Mutating a nanobody against a Eubacteriales cupin

The surface this nanobody covered was a patch of strands and loops on a cupin domain-containing protein from Eubacteriales. One loop offered acidic side chains and exposed backbone, and the strands beside it were largely polar.

The target sequence: MEKVYRFNQSEKKLVEKILDDDVAMINHMILNQEDALPEHDSNSNVYLIVVRGAISAQLGDNPAKRYEEGSIINIPGKIKMNISNVDSDQAEFFVVKAPSPRLYK

The starting nanobody: QVQLQESGGGLVQAGGSLRLSCAVSGIIDSNYLMYWYRQAPGKQRELVAIIWSNGAAVYADSAKGRFTISRDNTKNTVYLQMDNLKPEDTAVYYCNAYKDDVRYWGQGTQVTVSS

Predicted structure:
């Protein structure tokens, strides 16, 4: 039946994995201004869901673009991602990978 | 013992160009992010650009279109090419490496743009 997961409701920098099963991996991120995540790609398709602030995301070979809260960005598998918070006080977003990347290992 | 050493600063007339370098020692691979910051007299330090180990870059609005960050991982060196310089670009420029939740700072290099 249903499984219930909770994410931390923090006002501080945060990188947390909420779940990772065969269906999906969901991560929750809070970045302070000028924070950047390490470069990353995924074999799985990715949805970035920006819920507060804005992120700058450099995807594949494209110039970095700014995505504000309310954006859902679909990124095909095997596309490099460089994510930062250049100019917002805090950026809060979720990363959904579906199916979970562990299926490709 | 990570060390960062900036170089390439100096005096230049408005409209001119400078190329800053940041040599990194004490990190045995290229797996770190590099930031350039600047601090003008009487102002807070501000972000100029970020570059990832794979060469991807992002810029603050004040730098877009005029500055280019790049890196040569074989030399463990990061560069900031500054073109069409303006008097308001006058500042001490600092490089900052970010690795494993630790930040390492250089001592800075002075850039002065005369009108």
């Amino acid at each position: 039946m249903e499984k219930v997961y909770r994410f931390n409701q923090s006002e501080k920098k945060l990188v947390e994995k909420i779940l990772d099963d065969d269906v999906a991996m969901i991560n929750h991120m809070i970045l302070n201004q000028e924070d950047a995540l390490p470069e990353h790609d995924s074999n799985s398709n990715v949805y970035l869901i920006v819920v507060r602030g804005a992120i700058s995301a450099q995807l594949g070979d494209n110039p970095a673009k700014r995505y504000e809260e309310g954006s859902i960005i679909n990124i095909p598998g095997k596309i490099k991602m460089n994510i930062s918070n250049v100019d917002s006080d805090q950026a809060e977003f979720f990363v959904v990978k579906a199916p979970s990347p562990r299926l490709y290992k | 013992q990570v060390q960062l050493q900036e170089s390439g600063g100096g005096l230049v007339q408005a409209g001119g160009s400078l190329r800053l370098s940041c040599a990194v020692s004490g990190i045995i691979d290229s797996n770190y992010l590099m930031y350039w910051y600047r601090q003008a007299p009487g102002k807070q330090r501000e972000l100029v650009a970020i570059i990832w180990s794979n060469g991807a870059a992002v810029y603050a609005d004040s730098a877009k279109g005029r500055f280019t960050i790049s890196r040569d991982n074989t030399k463990n060196t990061v560069y900031l090419q500054m073109d069409n310089l303006k008097p308001e670009d006058t500042a001490v420029y600092y490089c900052n490496a970010y690795k494993d939740d630790v930040r390492y700072w250089g001592q800075g290099t002075q850039v002065t743009v005369s009108s």

Every structure and outcome here was computed, and no affinity was measured. Residues are numbered sequentially along each chain, without an antibody scheme.

At the outset, the binder's W52, in CDR2, lay across target A36, P38, E39, N82, I83 and S84, and hydrogen-bonded to the backbone of target L37. Its neighbours S53 and N54 held target E39, while binder Y35, Y37 and L47 gathered around target E34. Each variant was made from the best design so far, which I will call the template.

The V58→T substitution in CDR2 sharply reduced predicted affinity. The valine had rested against target A64 and V86, and the variant could not be placed reliably. Threonine has nearly the same shape but trades a methyl for a hydroxyl, so this contact probably needed to stay nonpolar.

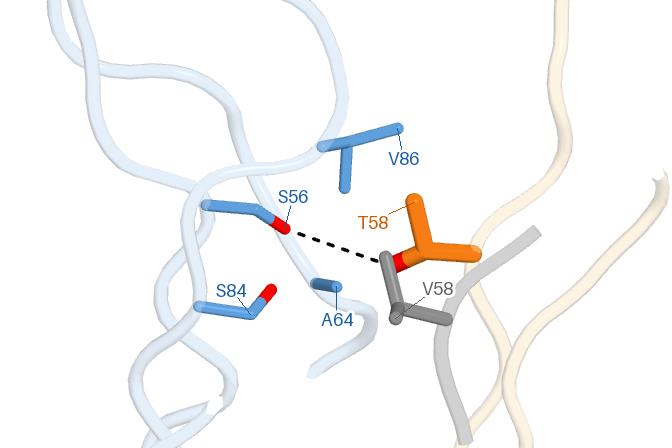
V58→T, with the old side chain in gray, the new one in orange, and target S56, A64, S84 and V86 in blue. The close-ups each come from a single predicted structure, whose polar contacts are dashed; the text follows the consensus of the predictions, so the two can differ.

Following Y35→L, S53→A and R103→G, one in each CDR, the nanobody was predicted to bind far more weakly. Y35 had hydrogen-bonded to the backbone of target E34, S53 had bonded to target E39, and R103 had grazed target E34 and D35. No dependable pose emerged. Losing two hydroxyls beside an acidic loop was a plausible cause, though the mutations were not separated.

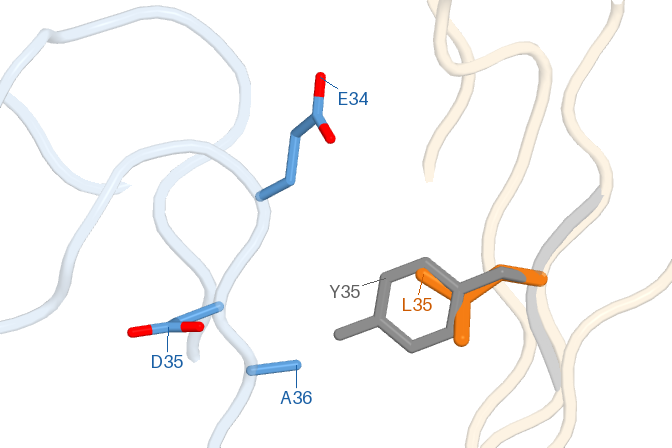
Y35→L, laid onto the template's pose, with target E34, D35 and A36.

The computed verdict on I50→Q, W52→S and Y59→W, all in CDR2, was greatly reduced binding. I50 had only brushed target E34, A36 and S84, as Y59 had target V86. The new contacts were uncertain, but serine could hardly have covered the tryptophan's broad footprint, which made it a suspect among the three.

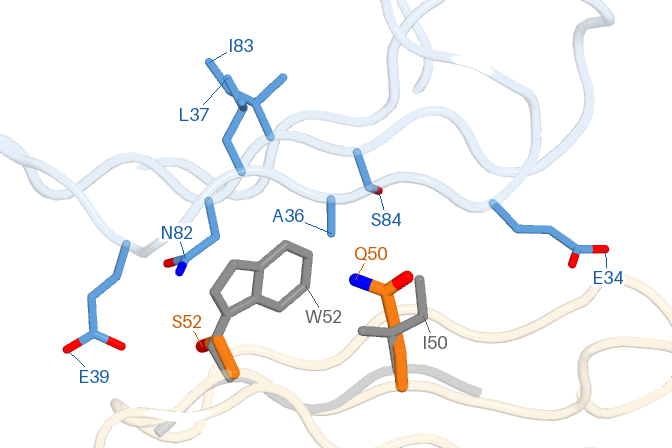
W52→S and I50→Q, laid onto the template's pose, with target E34, A36, L37, E39 and N82 to S84.

The W52→F substitution alone reduced predicted affinity and left the pose in doubt. Phenylalanine is still aromatic, but it is smaller and lacks the ring NH that can donate a hydrogen bond to the backbone of target L37. Aromatic character was apparently not enough.

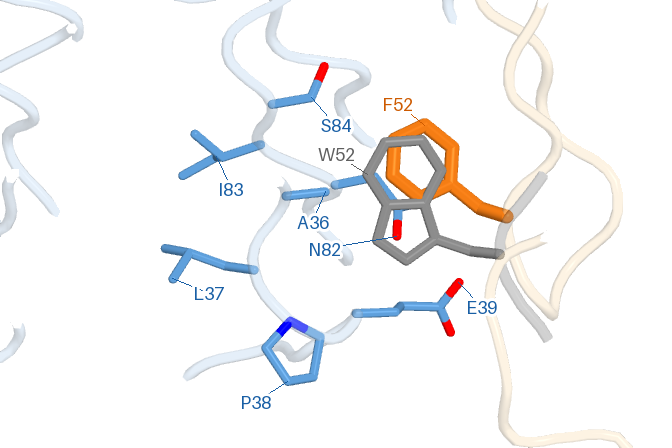
W52→F with target A36 to E39 and N82 to S84.

After I50→R in CDR2, with Y98→R and D101→L in CDR3, modelled binding was much weaker. Y98 had hydrogen-bonded to target K13, and D101 had lightly touched that lysine. No clear pose was found. Adding positive charge and removing an acid near a lysine may have caused repulsion.

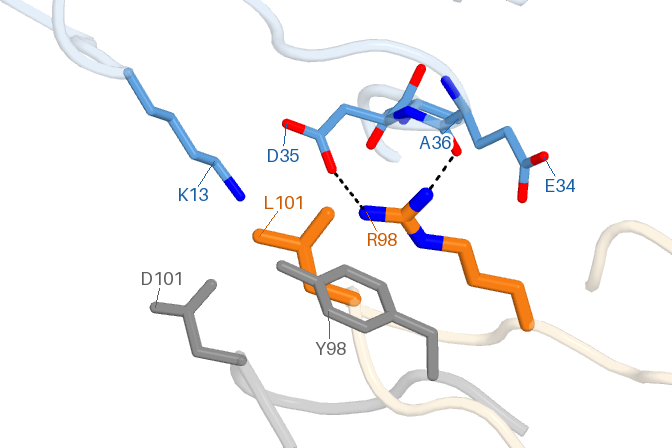
Y98→R and D101→L with target K13 and E34 to A36.

For Y35→H in CDR1, the verdict was a large loss of predicted binding, with no trustworthy placement. Histidine can form hydrogen bonds, but it is shorter than tyrosine and probably could not reach the backbone of target E34.

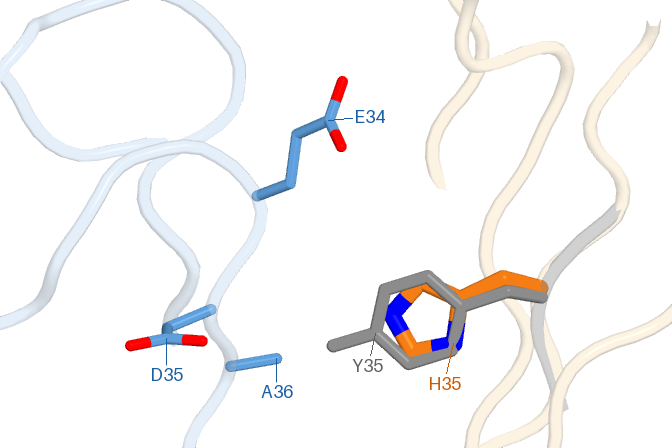
Y35→H with target E34, D35 and A36.

The W52→H substitution greatly lowered expected affinity, and the pose was unresolved. Histidine kept a ring NH but offered a smaller, more polar face. Taken with the phenylalanine result, this suggested that the site rewarded the whole indole, spanning the target's loop and strand.

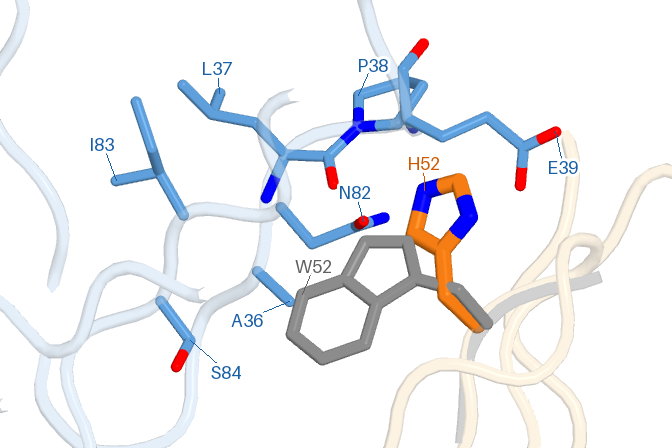
W52→H, laid onto the template's pose, with target A36 to E39 and N82 to S84.

Following L33→I and M34→A in CDR1 and D100→N in CDR3, the nanobody was predicted to bind more strongly, and this variant replaced the starting design as the template. I33 sat against target A36 just as leucine had, while positions 34 and 100 made no lasting target contact before or after. Those contacts did not explain the gain, and no one mutation could be credited.

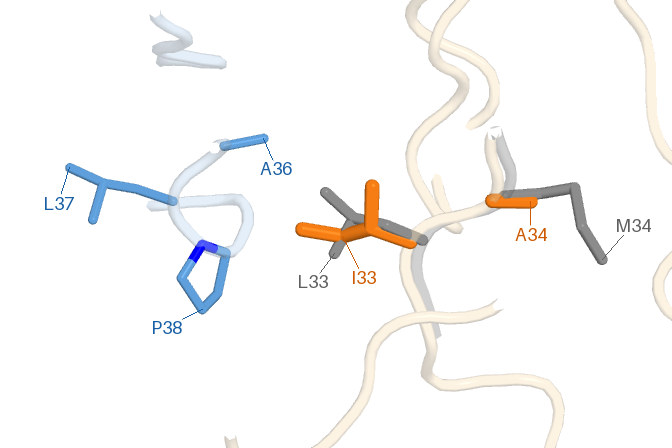
L33→I and M34→A with target A36, L37 and P38.

The prediction for N54→D in CDR2, with D101→N and R103→N in CDR3, was far poorer binding. In the new template, N54 lay against target E39 and hydrogen-bonded to target N82, D101 skimmed target K13, and R103 formed a salt bridge with target D35. The variant had no reliable pose. Placing an acid beside target E39 and removing the salt bridge could both have hurt.

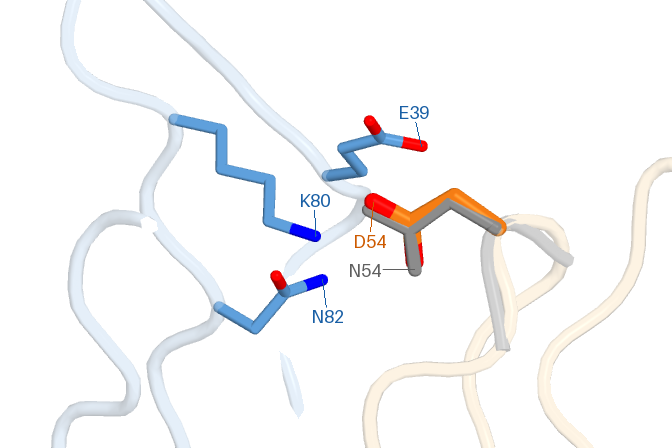
N54→D, laid onto the template's pose, with target E39, K80 and N82.

The I33→V, Y35→R and S53→R substitutions cut predicted affinity severely. I33 had touched target A36, Y35 had bonded to the backbone of target E34 and A36, and S53 was only grazing target E39 in this template. Arginines might seem suited to an acidic loop, but no convincing complex resulted. Perhaps charge could not make up for lost fit.

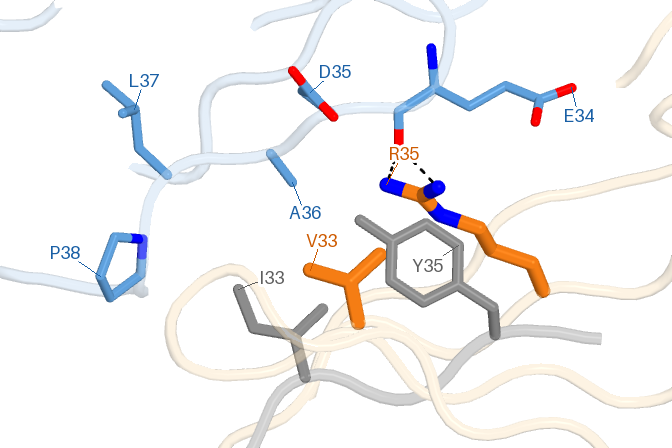
Y35→R and I33→V with target E34 to P38.

With I33→L, N54→R and Y98→R, the nanobody was expected to bind more weakly. L33 kept the contact with target A36. R54 traded the hydrogen bond to target N82 for a salt bridge with target E39, but came close to target K80. R98 put a positive charge beside target K13, where tyrosine had made a hydrogen bond.

Elsewhere, binder Y35 and Y37 lost their hydrogen bonds to target E34, while the backbone of binder L47 gained one. Binder W52 lost contact with target P38 and gained a bond to target N82. The like charges and lost bonds may together have outweighed the new interactions.

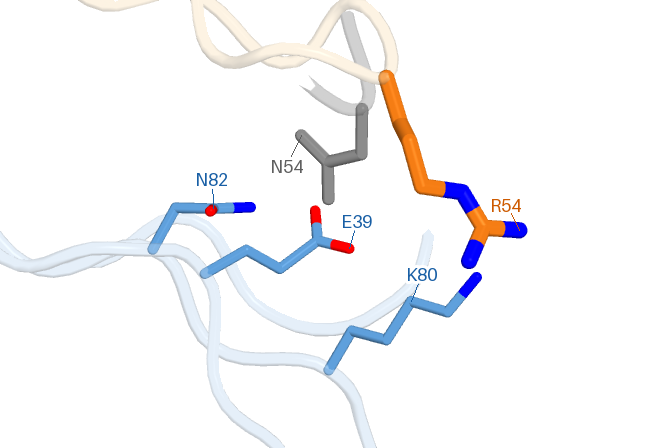
N54→R with target E39, K80 and N82.

The modelled verdict on I33→F, Y35→W and W52→S was drastically reduced binding, with no settled pose. Larger rings may have crowded target E34 and A36, where I33 and Y35 had fitted, while serine again removed the broad contact of the binder's W52.

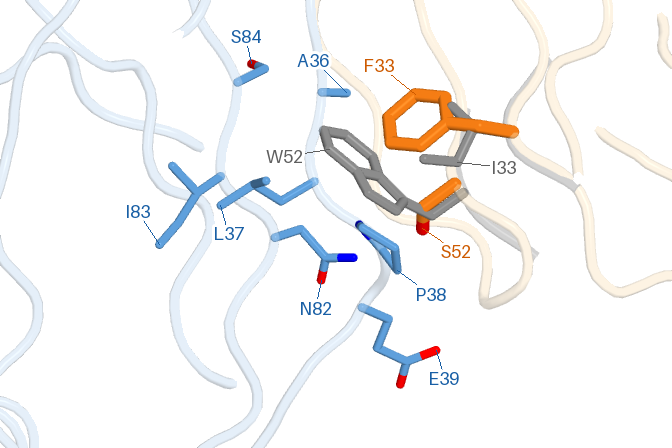
W52→S and I33→F, laid onto the template's pose, with target A36 to E39 and N82 to S84.

The A56→G substitution in CDR2 enhanced predicted affinity and was carried into the template. Alanine had pressed against target Q58 and N82, whereas glycine scarcely reached them, and binder W52 lost its packing against target P38. Less contact did not explain a gain. Possibly removing the methyl relieved crowding or let the loop adopt an easier backbone shape.

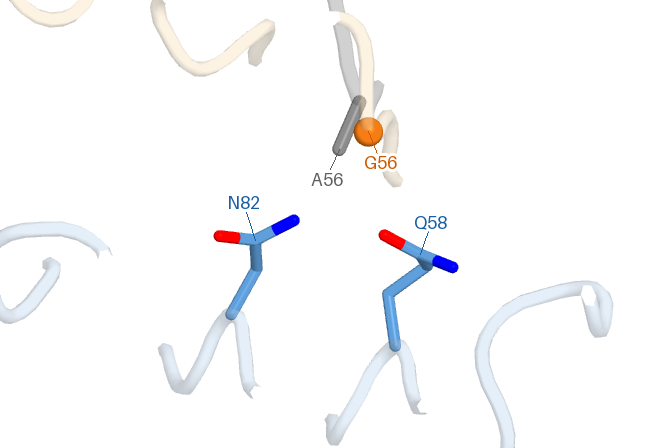
A56→G with target Q58 and N82.

Following I33→L, W52→R and G56→N, computed binding was far weaker, and the nanobody's position was uncertain. Leucine had already proved able to meet target A36. The likelier problems were a flexible, charged arginine in place of the flat indole, and renewed bulk beside target Q58 and N82, though neither was tested alone.

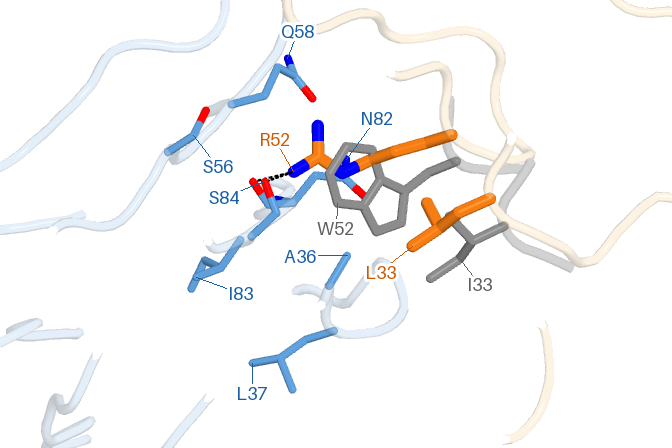
W52→R and I33→L with target A36, L37, S56, Q58 and N82 to S84.

The verdict on D101→G in CDR3 was reduced predicted binding. Aspartate had made only glancing contact with target K13, and glycine made no consistent contact. A loose attraction between opposite charges may have been lost, or the loop may have become too flexible.

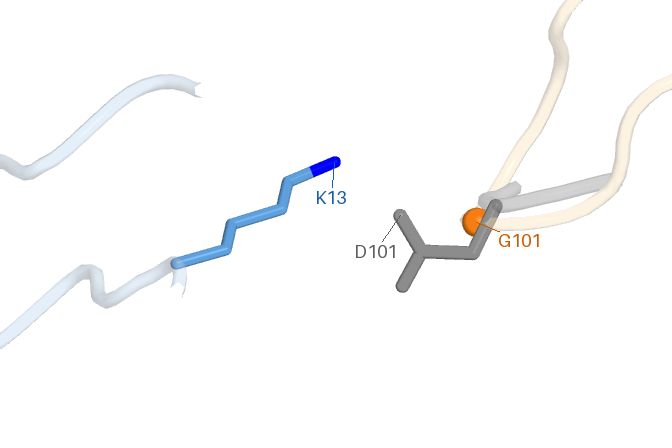
D101→G with target K13.

The V58→A substitution lowered modelled affinity. Where valine had fitted against target A64 and V86, alanine merely brushed them, along with target S56 and S84. Together with the threonine result, this suggested that the position needed both bulk and a nonpolar surface.

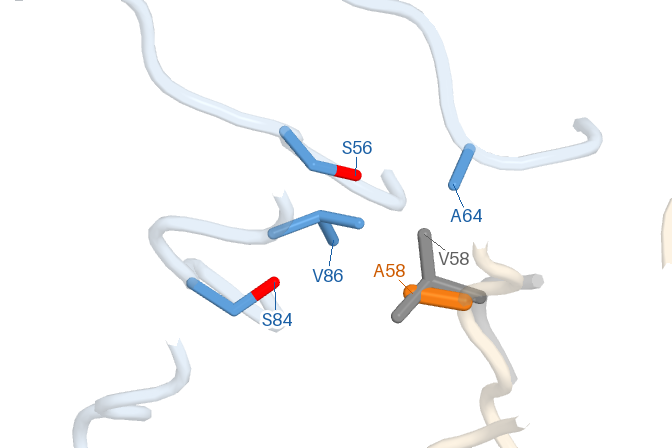
V58→A with target S56, A64, S84 and V86.

The best design overall carried L33→I, M34→A, A56→G and D100→N. It had a confidently modelled interface and was predicted to bind far better than the starting nanobody.

Its sequence: QVQLQESGGGLVQAGGSLRLSCAVSGIIDSNYIAYWYRQAPGKQRELVAIIWSNGGAVYADSAKGRFTISRDNTKNTVYLQMDNLKPEDTAVYYCNAYKNDVRYWGQGTQVTVSS

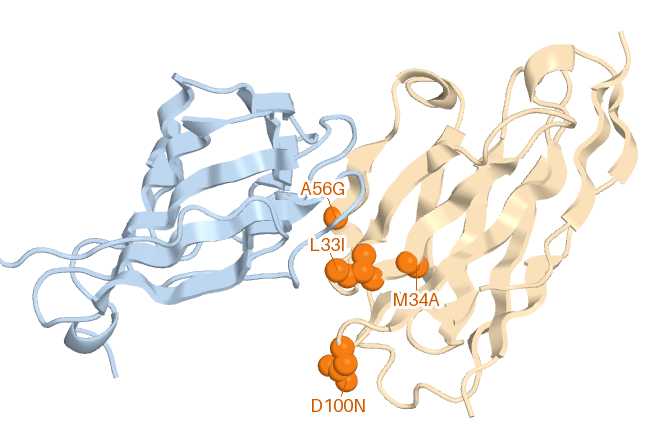
The whole final complex, with the target in pale blue, the binder in pale orange and the side chains that differ from the start as orange spheres.

So what did this target want from a binder? The predictions favored tryptophan at binder position 52, bridging loop and strand, tyrosine at 35, reaching the backbone of target E34, and nonpolar valine at 58, against target A64 and V86. Around them, the best design kept small, neutral hydrogen-bonding side chains at 53 and 54 for target E39, and Y98 and D101 near target K13. The binder's framework residues Y37 and L47 also met target E34, but were never varied.

The predictions also favored glycine at binder position 56, and I33, A34 and N100 as a group. They went against every replacement tried for binder W52 or Y35, against a smaller or more polar side chain at 58, and against variants that brought like charges near target K13, E39 or K80.